Biochemist: What surface does this binder cover on its target, the Bacteroidota nitroimidazole reductase NimA?

The target sequence is: MTDLTSSEVLNILNDNYTGHLGFTVEGNPFVLPISYYYDKEEHAIISYSAEGHKIDAMRKNPSASLFIAEVQSVYNWQSVLVHGTFEELKGTDAKQRLHQFTEGIQSIIQNKEDRETEFISEFSSKGYSHGVPVVYRIKILKITGKRKET

The starting 72-residue minibinder is: DDDDKEELRKFIRMLERLAEYFEKKGNKKALSAVKKALKEAKKHLESGDVNDDTLIYLYFYFITILEVILRR

Co-folded model of the target and the binder:
Amino acid sequence: MTDLTSSEVLNILNDNYTGHLGFTVEGNPFVLPISYYYDKEEHAIISYSAEGHKIDAMRKNPSASLFIAEVQSVYNWQSVLVHGTFEELKGTDAKQRLHQFTEGIQSIIQNKEDRETEFISEFSSKGYSHGVPVVYRIKILKITGKRKET
Amino acid sequence: DDDDKEELRKFIRMLERLAEYFEKKGNKKALSAVKKALKEAKKHLESGDVNDDTLIYLYFYFITILEVILRR
Repeated sequence: MTDLTSSEVLNILNDNYTGHLGFTVEGNPFVLPISYYYDKEEHAIISYSAEGHKIDAMRKNPSASLFIAEVQSVYNWQSVLVHGTFEELKGTDAKQRLHQFTEGIQSIIQNKEDRETEFISEFSSKGYSHGVPVVYRIKILKITGKRKET
Repeated sequence: DDDDKEELRKFIRMLERLAEYFEKKGNKKALSAVKKALKEAKKHLESGDVNDDTLIYLYFYFITILEVILRR
């Protein structure tokens, strides 16, 4: 097991769009999956959420983590761990960061189009039909990566 | 305002190009999903009430559609 280089860590961040967000609620650790986009210029994770306990918790304690893993087997994997702070975005800043998000994900889809992709379900309006999401960033304070190859 | 409407028009043009892409690839489910996003975006443009929250919602709506496409 070896450390990833800074370049390899940033490539993993840039090439993925989901990860596991860590945060605390009254001192207790929680982990949930999120969709994200890596903002290279700001060195930050951009994401969105409905209002709820996760967002309320991070408003109270902005310390957060993001874990991304690419696992082929127990003997072949790489992972990145981000430590950072939550910052809620509003107005024009939120709009611009979500726009960057759409461009980033569109690029990933078009670059992977020669691989088979499946449309899993029709778009559902139930989850988000009643509101604008909370847009936020995780400002990266520290980032590390590990690899295992046999 | 007029800057937000122009931003929405640019987004609509991008959705139209993406719909053409999936149509050429024969991906009917992805095409249908993009067409739903396109209809929603055009509805807001025609209403004339376009602001930052409108665009945040539409970008978010589109992101969720793309995530469905990216899943296996």

Structural biologist: It covers a target helix running from about T92 to K112, the strand residues S35 and Y48 beside it, and the surrounding loops. The binder's third helix makes most of the contacts. All structures and outcomes here come from computed predictions of the interface, not from measurements.

Biochemist: The first candidate changes the binder's Y to H at position 21, F to N at position 22 and I to S at position 63. What happens?

Structural biologist: Y21 and F22, in helix 1, only graze the target, while I63 in helix 3 rests against its Y48, F101 and T102. The combination is predicted to be severely damaging, and no reliable pose emerges. Serine may leave a hydrophobic gap, though the other edits could also be responsible.

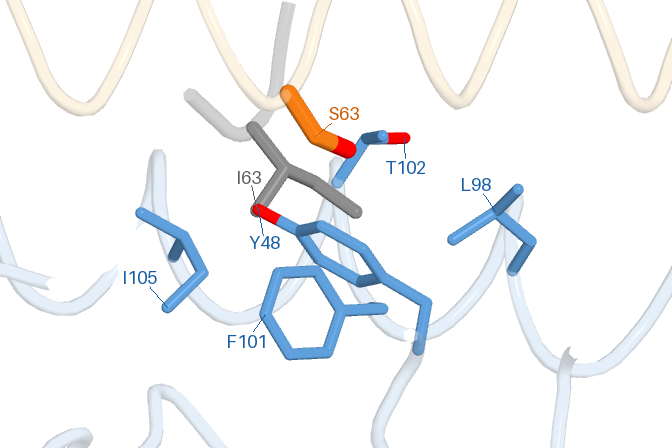
I to S at position 63, with the old side chain gray, the new one orange, and target residues including Y48, F101 and T102 blue. Only one of the repeated predictions is pictured each time, with dashes for its possible hydrogen bonds; some don't hold up in repeat predictions, and the text doesn't count them.

Biochemist: From the start again, what about A to L at position 37 and E to L at position 67?

Structural biologist: A37 in helix 2 has no lasting target contact; E67 in helix 3 hydrogen-bonds to target S35 and Y48. This candidate is predicted to bind far better and becomes the current lead. L67 lies against target Y17 and S35, while L37 stays off the interface. Burying glutamate may cost more than its hydrogen bonds repay, but L37 could also help through the fold.

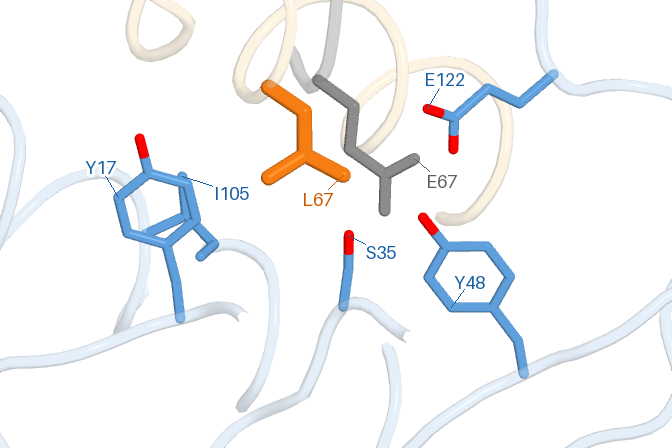
E to L at position 67, near target Y17, S35 and Y48.

Biochemist: And I to L at position 63 with I to V at position 69?

Structural biologist: I63 meets target Y48, F101 and T102, and I69 meets I109. The pair is predicted to be tolerated, without gain, so the current lead stays. The pose shifts; L63 keeps the same partners, while the shorter V69 only brushes the target. Both edits preserve hydrophobic character, which may explain the tolerance.

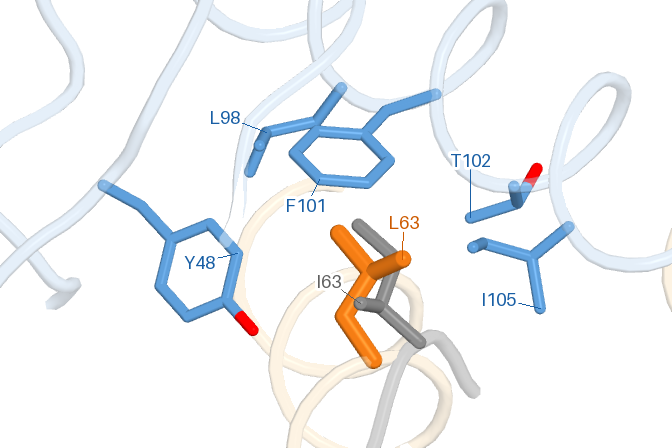
I to L at position 63, near target Y48, F101 and T102.

Biochemist: What about F to L at position 60, L to Y at position 66 and L to W at position 70?

Structural biologist: F60 touches target Y48 and P133, and both leucines lie against target I105 and I109, among others. Predicted binding is worse, so the edits are dropped. L60 keeps its partners and Y66 reaches target Y17, but the binder shifts and W70 hardly touches anything. The rings may be too bulky for this stretch.

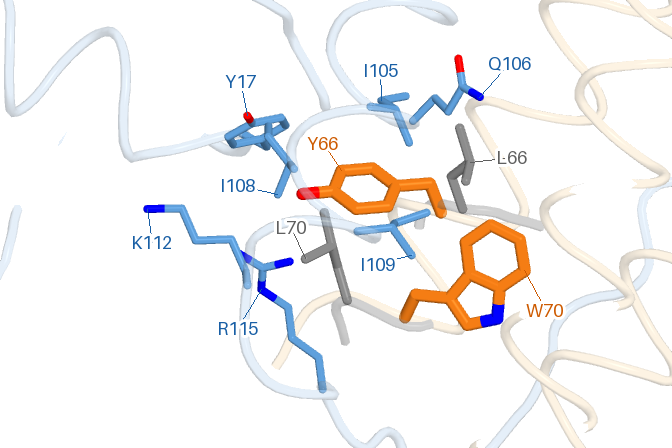
L to W at position 70 and L to Y at position 66, near target Y17, I105 and I109.

Biochemist: How do D to S at position 52 and I to R at position 63 fare?

Structural biologist: D52, early in helix 3, hydrogen-bonds to target T92 and forms a salt bridge with K95; I63 occupies the patch at target Y48 and F101. The edits are predicted to be very damaging and are discarded. With no dependable pose, I can only suspect the cost of placing a long, charged arginine among hydrophobic groups.

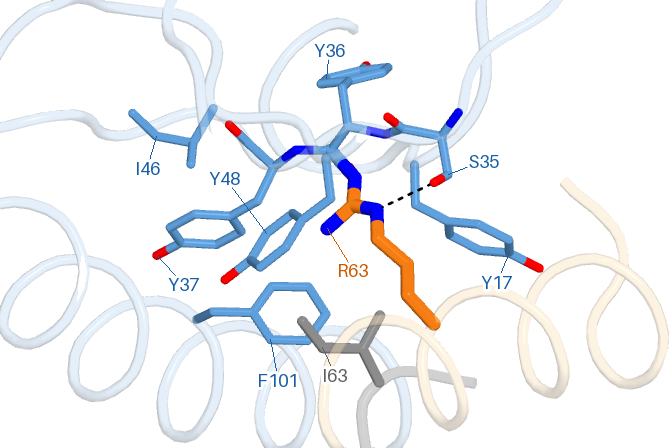
I to R at position 63, near target Y17, S35, Y48 and F101.

Biochemist: And E to W at position 40?

Structural biologist: E40, in helix 2, makes no consistent target contact. This candidate is predicted to bind worse and is set aside. W40 does reach target F123 and Y128, so the contacts don't explain the loss. Touching more surface isn't automatically helpful.

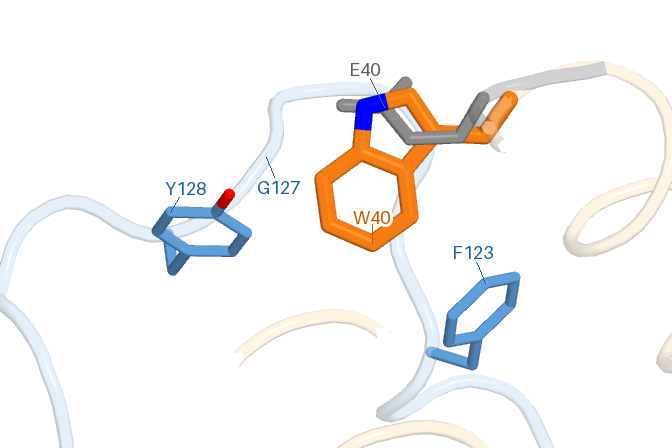
E to W at position 40, near target F123, G127 and Y128.

Biochemist: What does R to Q at position 72 do?

Structural biologist: R72, the binder's terminal residue, touches target T117 and sits near the similarly charged R115. The edit is predicted to be neutral and isn't kept. Q72 settles against target F119 and I120. Any repulsion it relieves is probably minor.

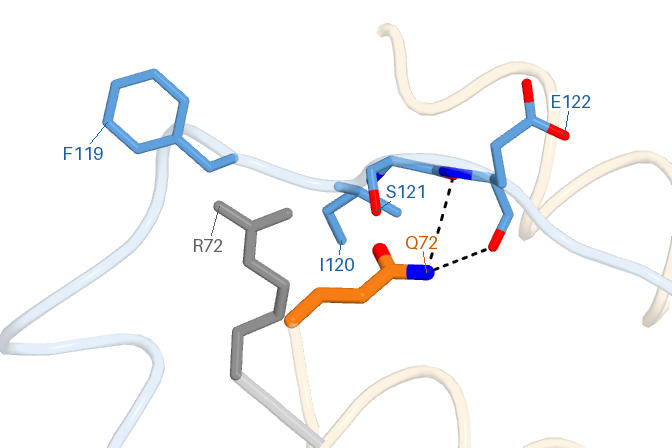
R to Q at position 72, near target F119 and I120, with the old binder laid onto the new pose.

Biochemist: And A to V at position 33 with R to E at position 72?

Structural biologist: A33 in helix 2 has no regular target partner, and R72 is still near target R115. Binding is predicted to be far worse, so the current lead stands. Neither new residue holds a target contact, leaving the cause unclear. Valine's branching may disfavor the helix, or glutamate may be repelled by the target's acidic loop.

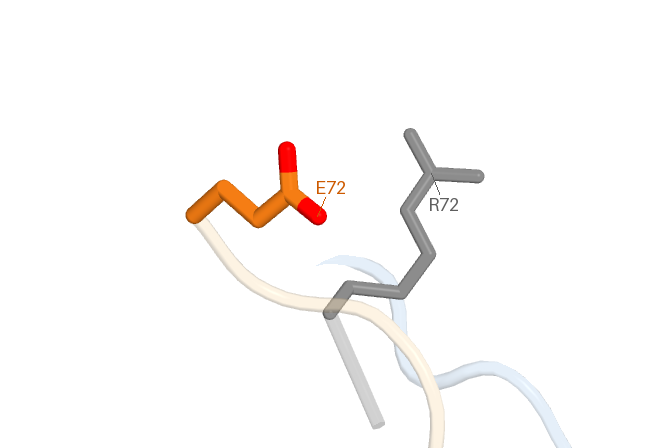
R to E at position 72, with the old binder laid onto the new pose and no target residue close enough to draw.

Biochemist: What about E to P at position 7 and D to H at position 52?

Structural biologist: E7 in helix 1 and D52 both form salt bridges with target K95. The prediction is that this is highly damaging, and neither edit survives. No convincing pose appears. Both acids are gone, and proline may also disrupt helix 1.

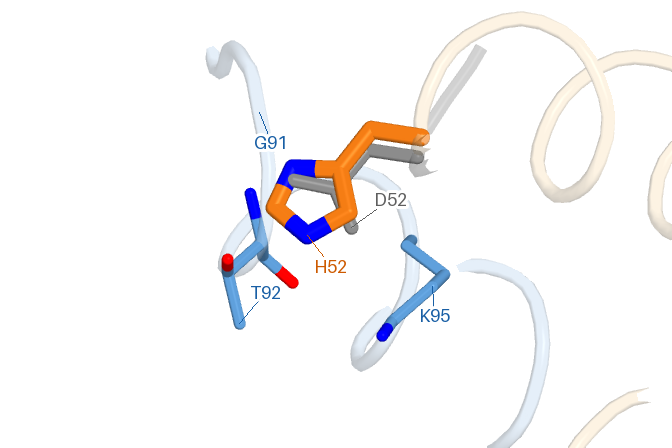
D to H at position 52, near target G91, T92 and K95, with the variant laid onto the earlier design's pose.

Biochemist: Next come Y to A at position 21, D to I at position 52 and I to L at position 63. What is the result?

Structural biologist: Y21 has no persistent contact here; D52 engages target G91, T92 and K95, and I63 meets Y48, F101 and T102. Together the edits are predicted to be advantageous, and all three enter the current lead. A21 stays clear of the target, I52 touches only G91, and L63 keeps the same neighbors. Binder L67 now also reaches target Y48, so the packing may fit better, but no single edit can take the credit.

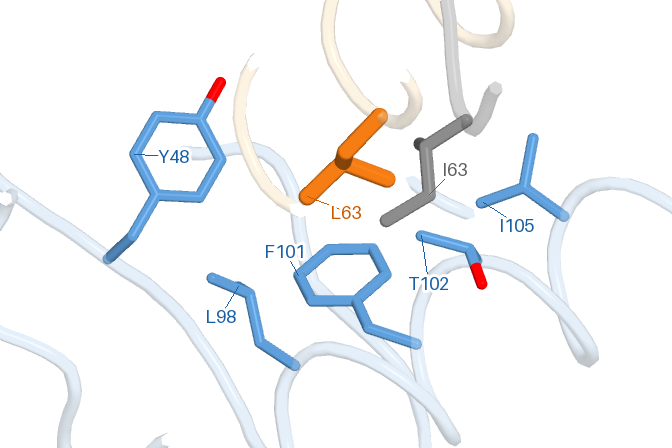
I to L at position 63, among target Y48, L98, F101, T102 and I105.

Biochemist: From there, how about L to M at position 63 and R to K at position 72?

Structural biologist: L63 contacts target Y48, F101 and T102, while R72 skims E118 and I120. This candidate is predicted to bind much worse and is dropped. M63 trades target T102 for L98, and K72 holds no contact. Flexible methionine may fit less snugly, although the edits aren't separated.

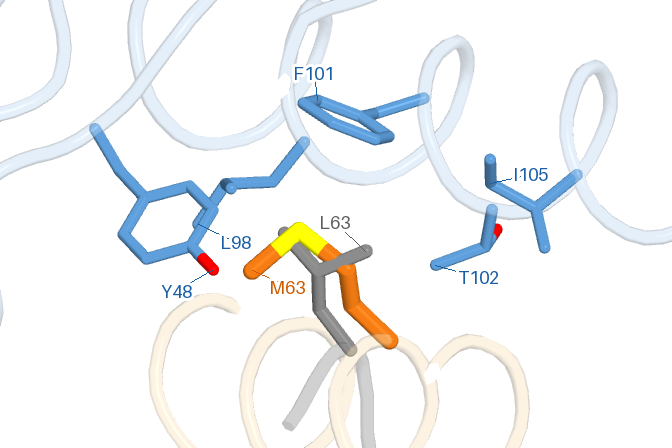
L to M at position 63, near target Y48, L98, F101 and T102.

Biochemist: What if only I to D at position 52 is made, restoring the aspartate?

Structural biologist: I52 touches just target G91. Predicted binding is about unchanged, so isoleucine stays. D52 recovers its hydrogen bonds to target T92 and its salt bridge with K95, which perhaps only repay the water they displace. That suggests the earlier gain comes from position 21, position 63 or both.

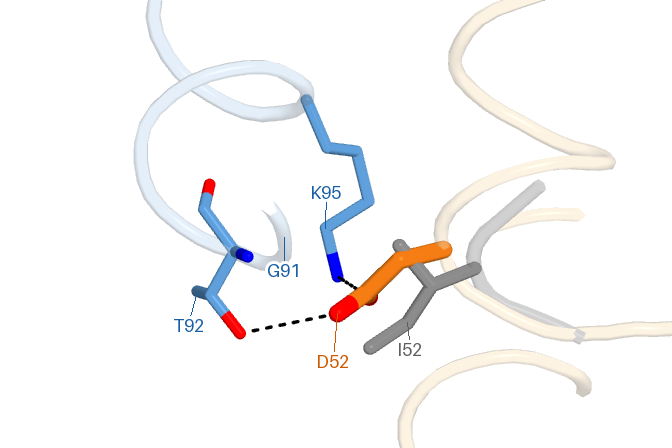
I to D at position 52, near target G91, T92 and K95.

Biochemist: And F to Y at position 60?

Structural biologist: F60 nestles against target Y48, Y128 and P133. The edit is predicted to be tolerated, with no advantage, and isn't carried forward. Y60 keeps those partners, so the site seems to accommodate the hydroxyl without rewarding it.

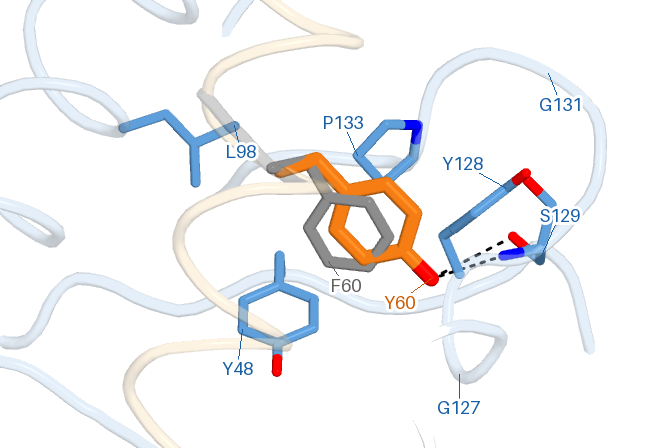
F to Y at position 60, near target Y48, Y128 and P133.

Biochemist: What about D to Q at position 4, A to I at position 33 and L to Y at position 63?

Structural biologist: D4 grazes target K95, A33 now touches target F123, and L63 sits at the Y48 and F101 patch. This set is predicted to be strongly damaging and is rejected. There is no trustworthy pose to inspect, but the larger side chains at 33 or 63 could crowd the interface.

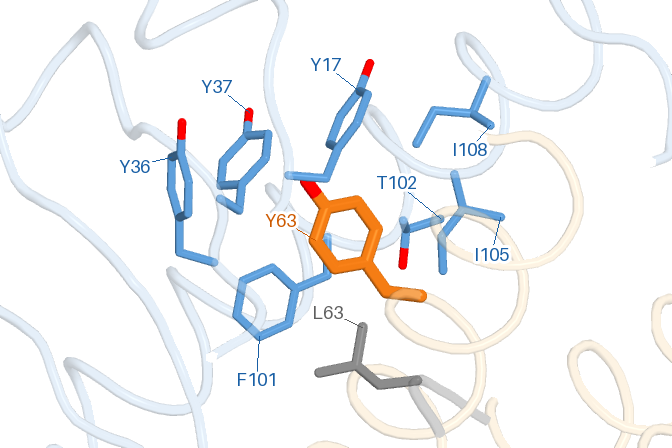
L to Y at position 63, near target Y17, F101, T102 and I105.

Biochemist: How does E to H at position 7 fare?

Structural biologist: E7 lies against target K95 and forms a salt bridge with it. Far worse binding is predicted, so glutamate stays. H7 only skims target K95, Q96 and H99, and the binder moves, with F62 and L66 losing target Q106. Binder D3 pairs with K95 instead, suggesting that the placement of the salt bridge matters.

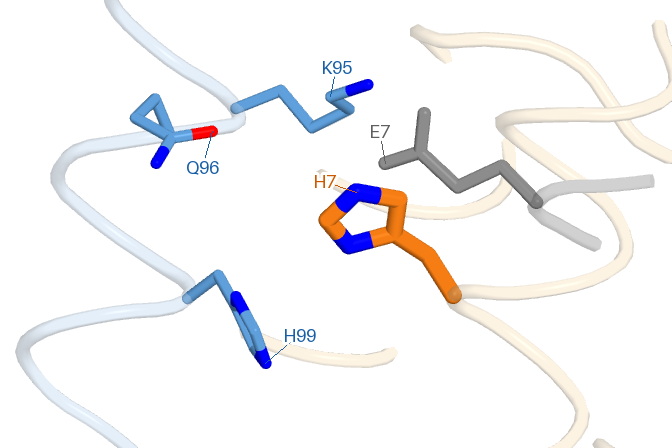
E to H at position 7, near target K95, Q96 and H99.

Biochemist: And L to D at position 67?

Structural biologist: L67 touches target Y17, S35, Y48 and I105. The edit is predicted to be very damaging, so leucine remains. D67 makes only a hydrogen bond to S35, and the pose shifts. As with the original glutamate, a charge seems poorly suited to this largely hydrophobic spot.

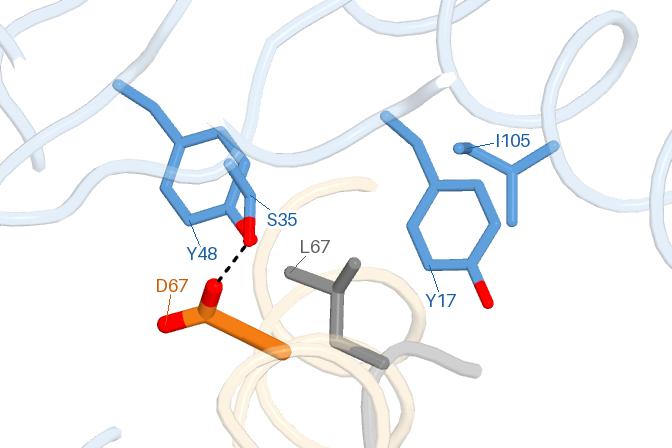
L to D at position 67, near target Y17, S35, Y48 and I105.

Biochemist: What about L to M at position 18?

Structural biologist: L18, in helix 1, has no sustained target contact. This candidate is predicted to bind better and becomes the current lead. M18 rests against target Q106, probably because its longer, unbranched side chain spans a gap that leucine leaves in this pose.

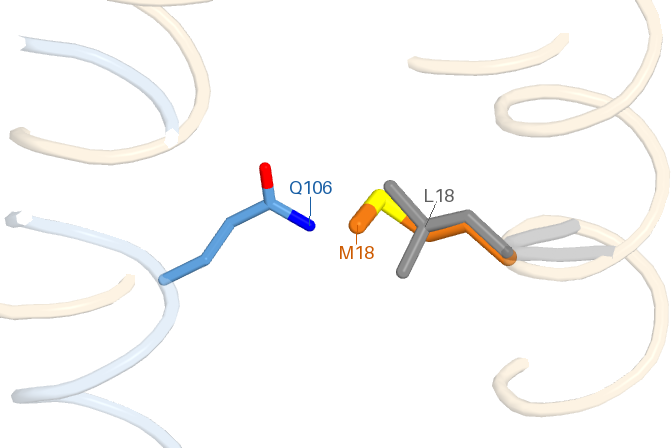
L to M at position 18, near target Q106.

Biochemist: Which design is best overall?

Structural biologist: That one, which is predicted to bind far better than the start. It carries M18, A21, L37, I52, L63 and L67.

Its sequence is: DDDDKEELRKFIRMLERMAEAFEKKGNKKALSAVKKLLKEAKKHLESGDVNIDTLIYLYFYFLTILLVILRR

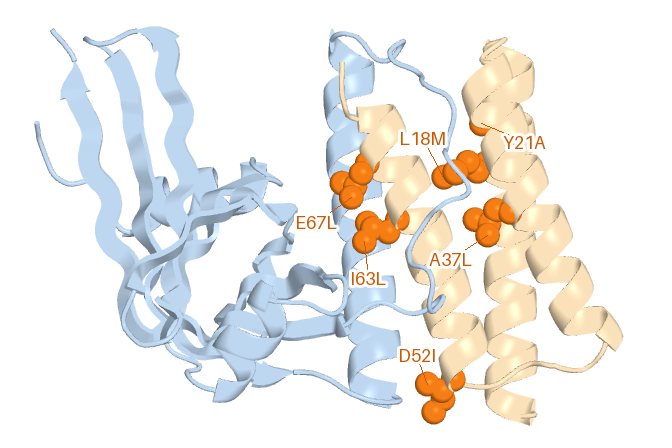
The whole final complex, with the target pale blue, the binder pale orange, and side chains that differ from the start as orange spheres.

Biochemist: So what does this target want from a binder?

Structural biologist: The predictions favor a hydrophobic face on helix 3. Binder I56 and Y59 lie around target K95, and either F or Y suits position 60, against target Y48, Y128 and P133. Position 63 takes L or I, and leucines at 66, 67 and 70 surround target I105. From helix 1, they favor glutamate at 7 for target K95 and methionine at 18 for target Q106. Position 52 accepts D or I.

They disfavor an acid at 67, histidine at 7 and tryptophan at 40. I would also be wary of S, R, M or Y at 63, large rings at 66 and 70, and branched residues at 33, although those appear only alongside other edits.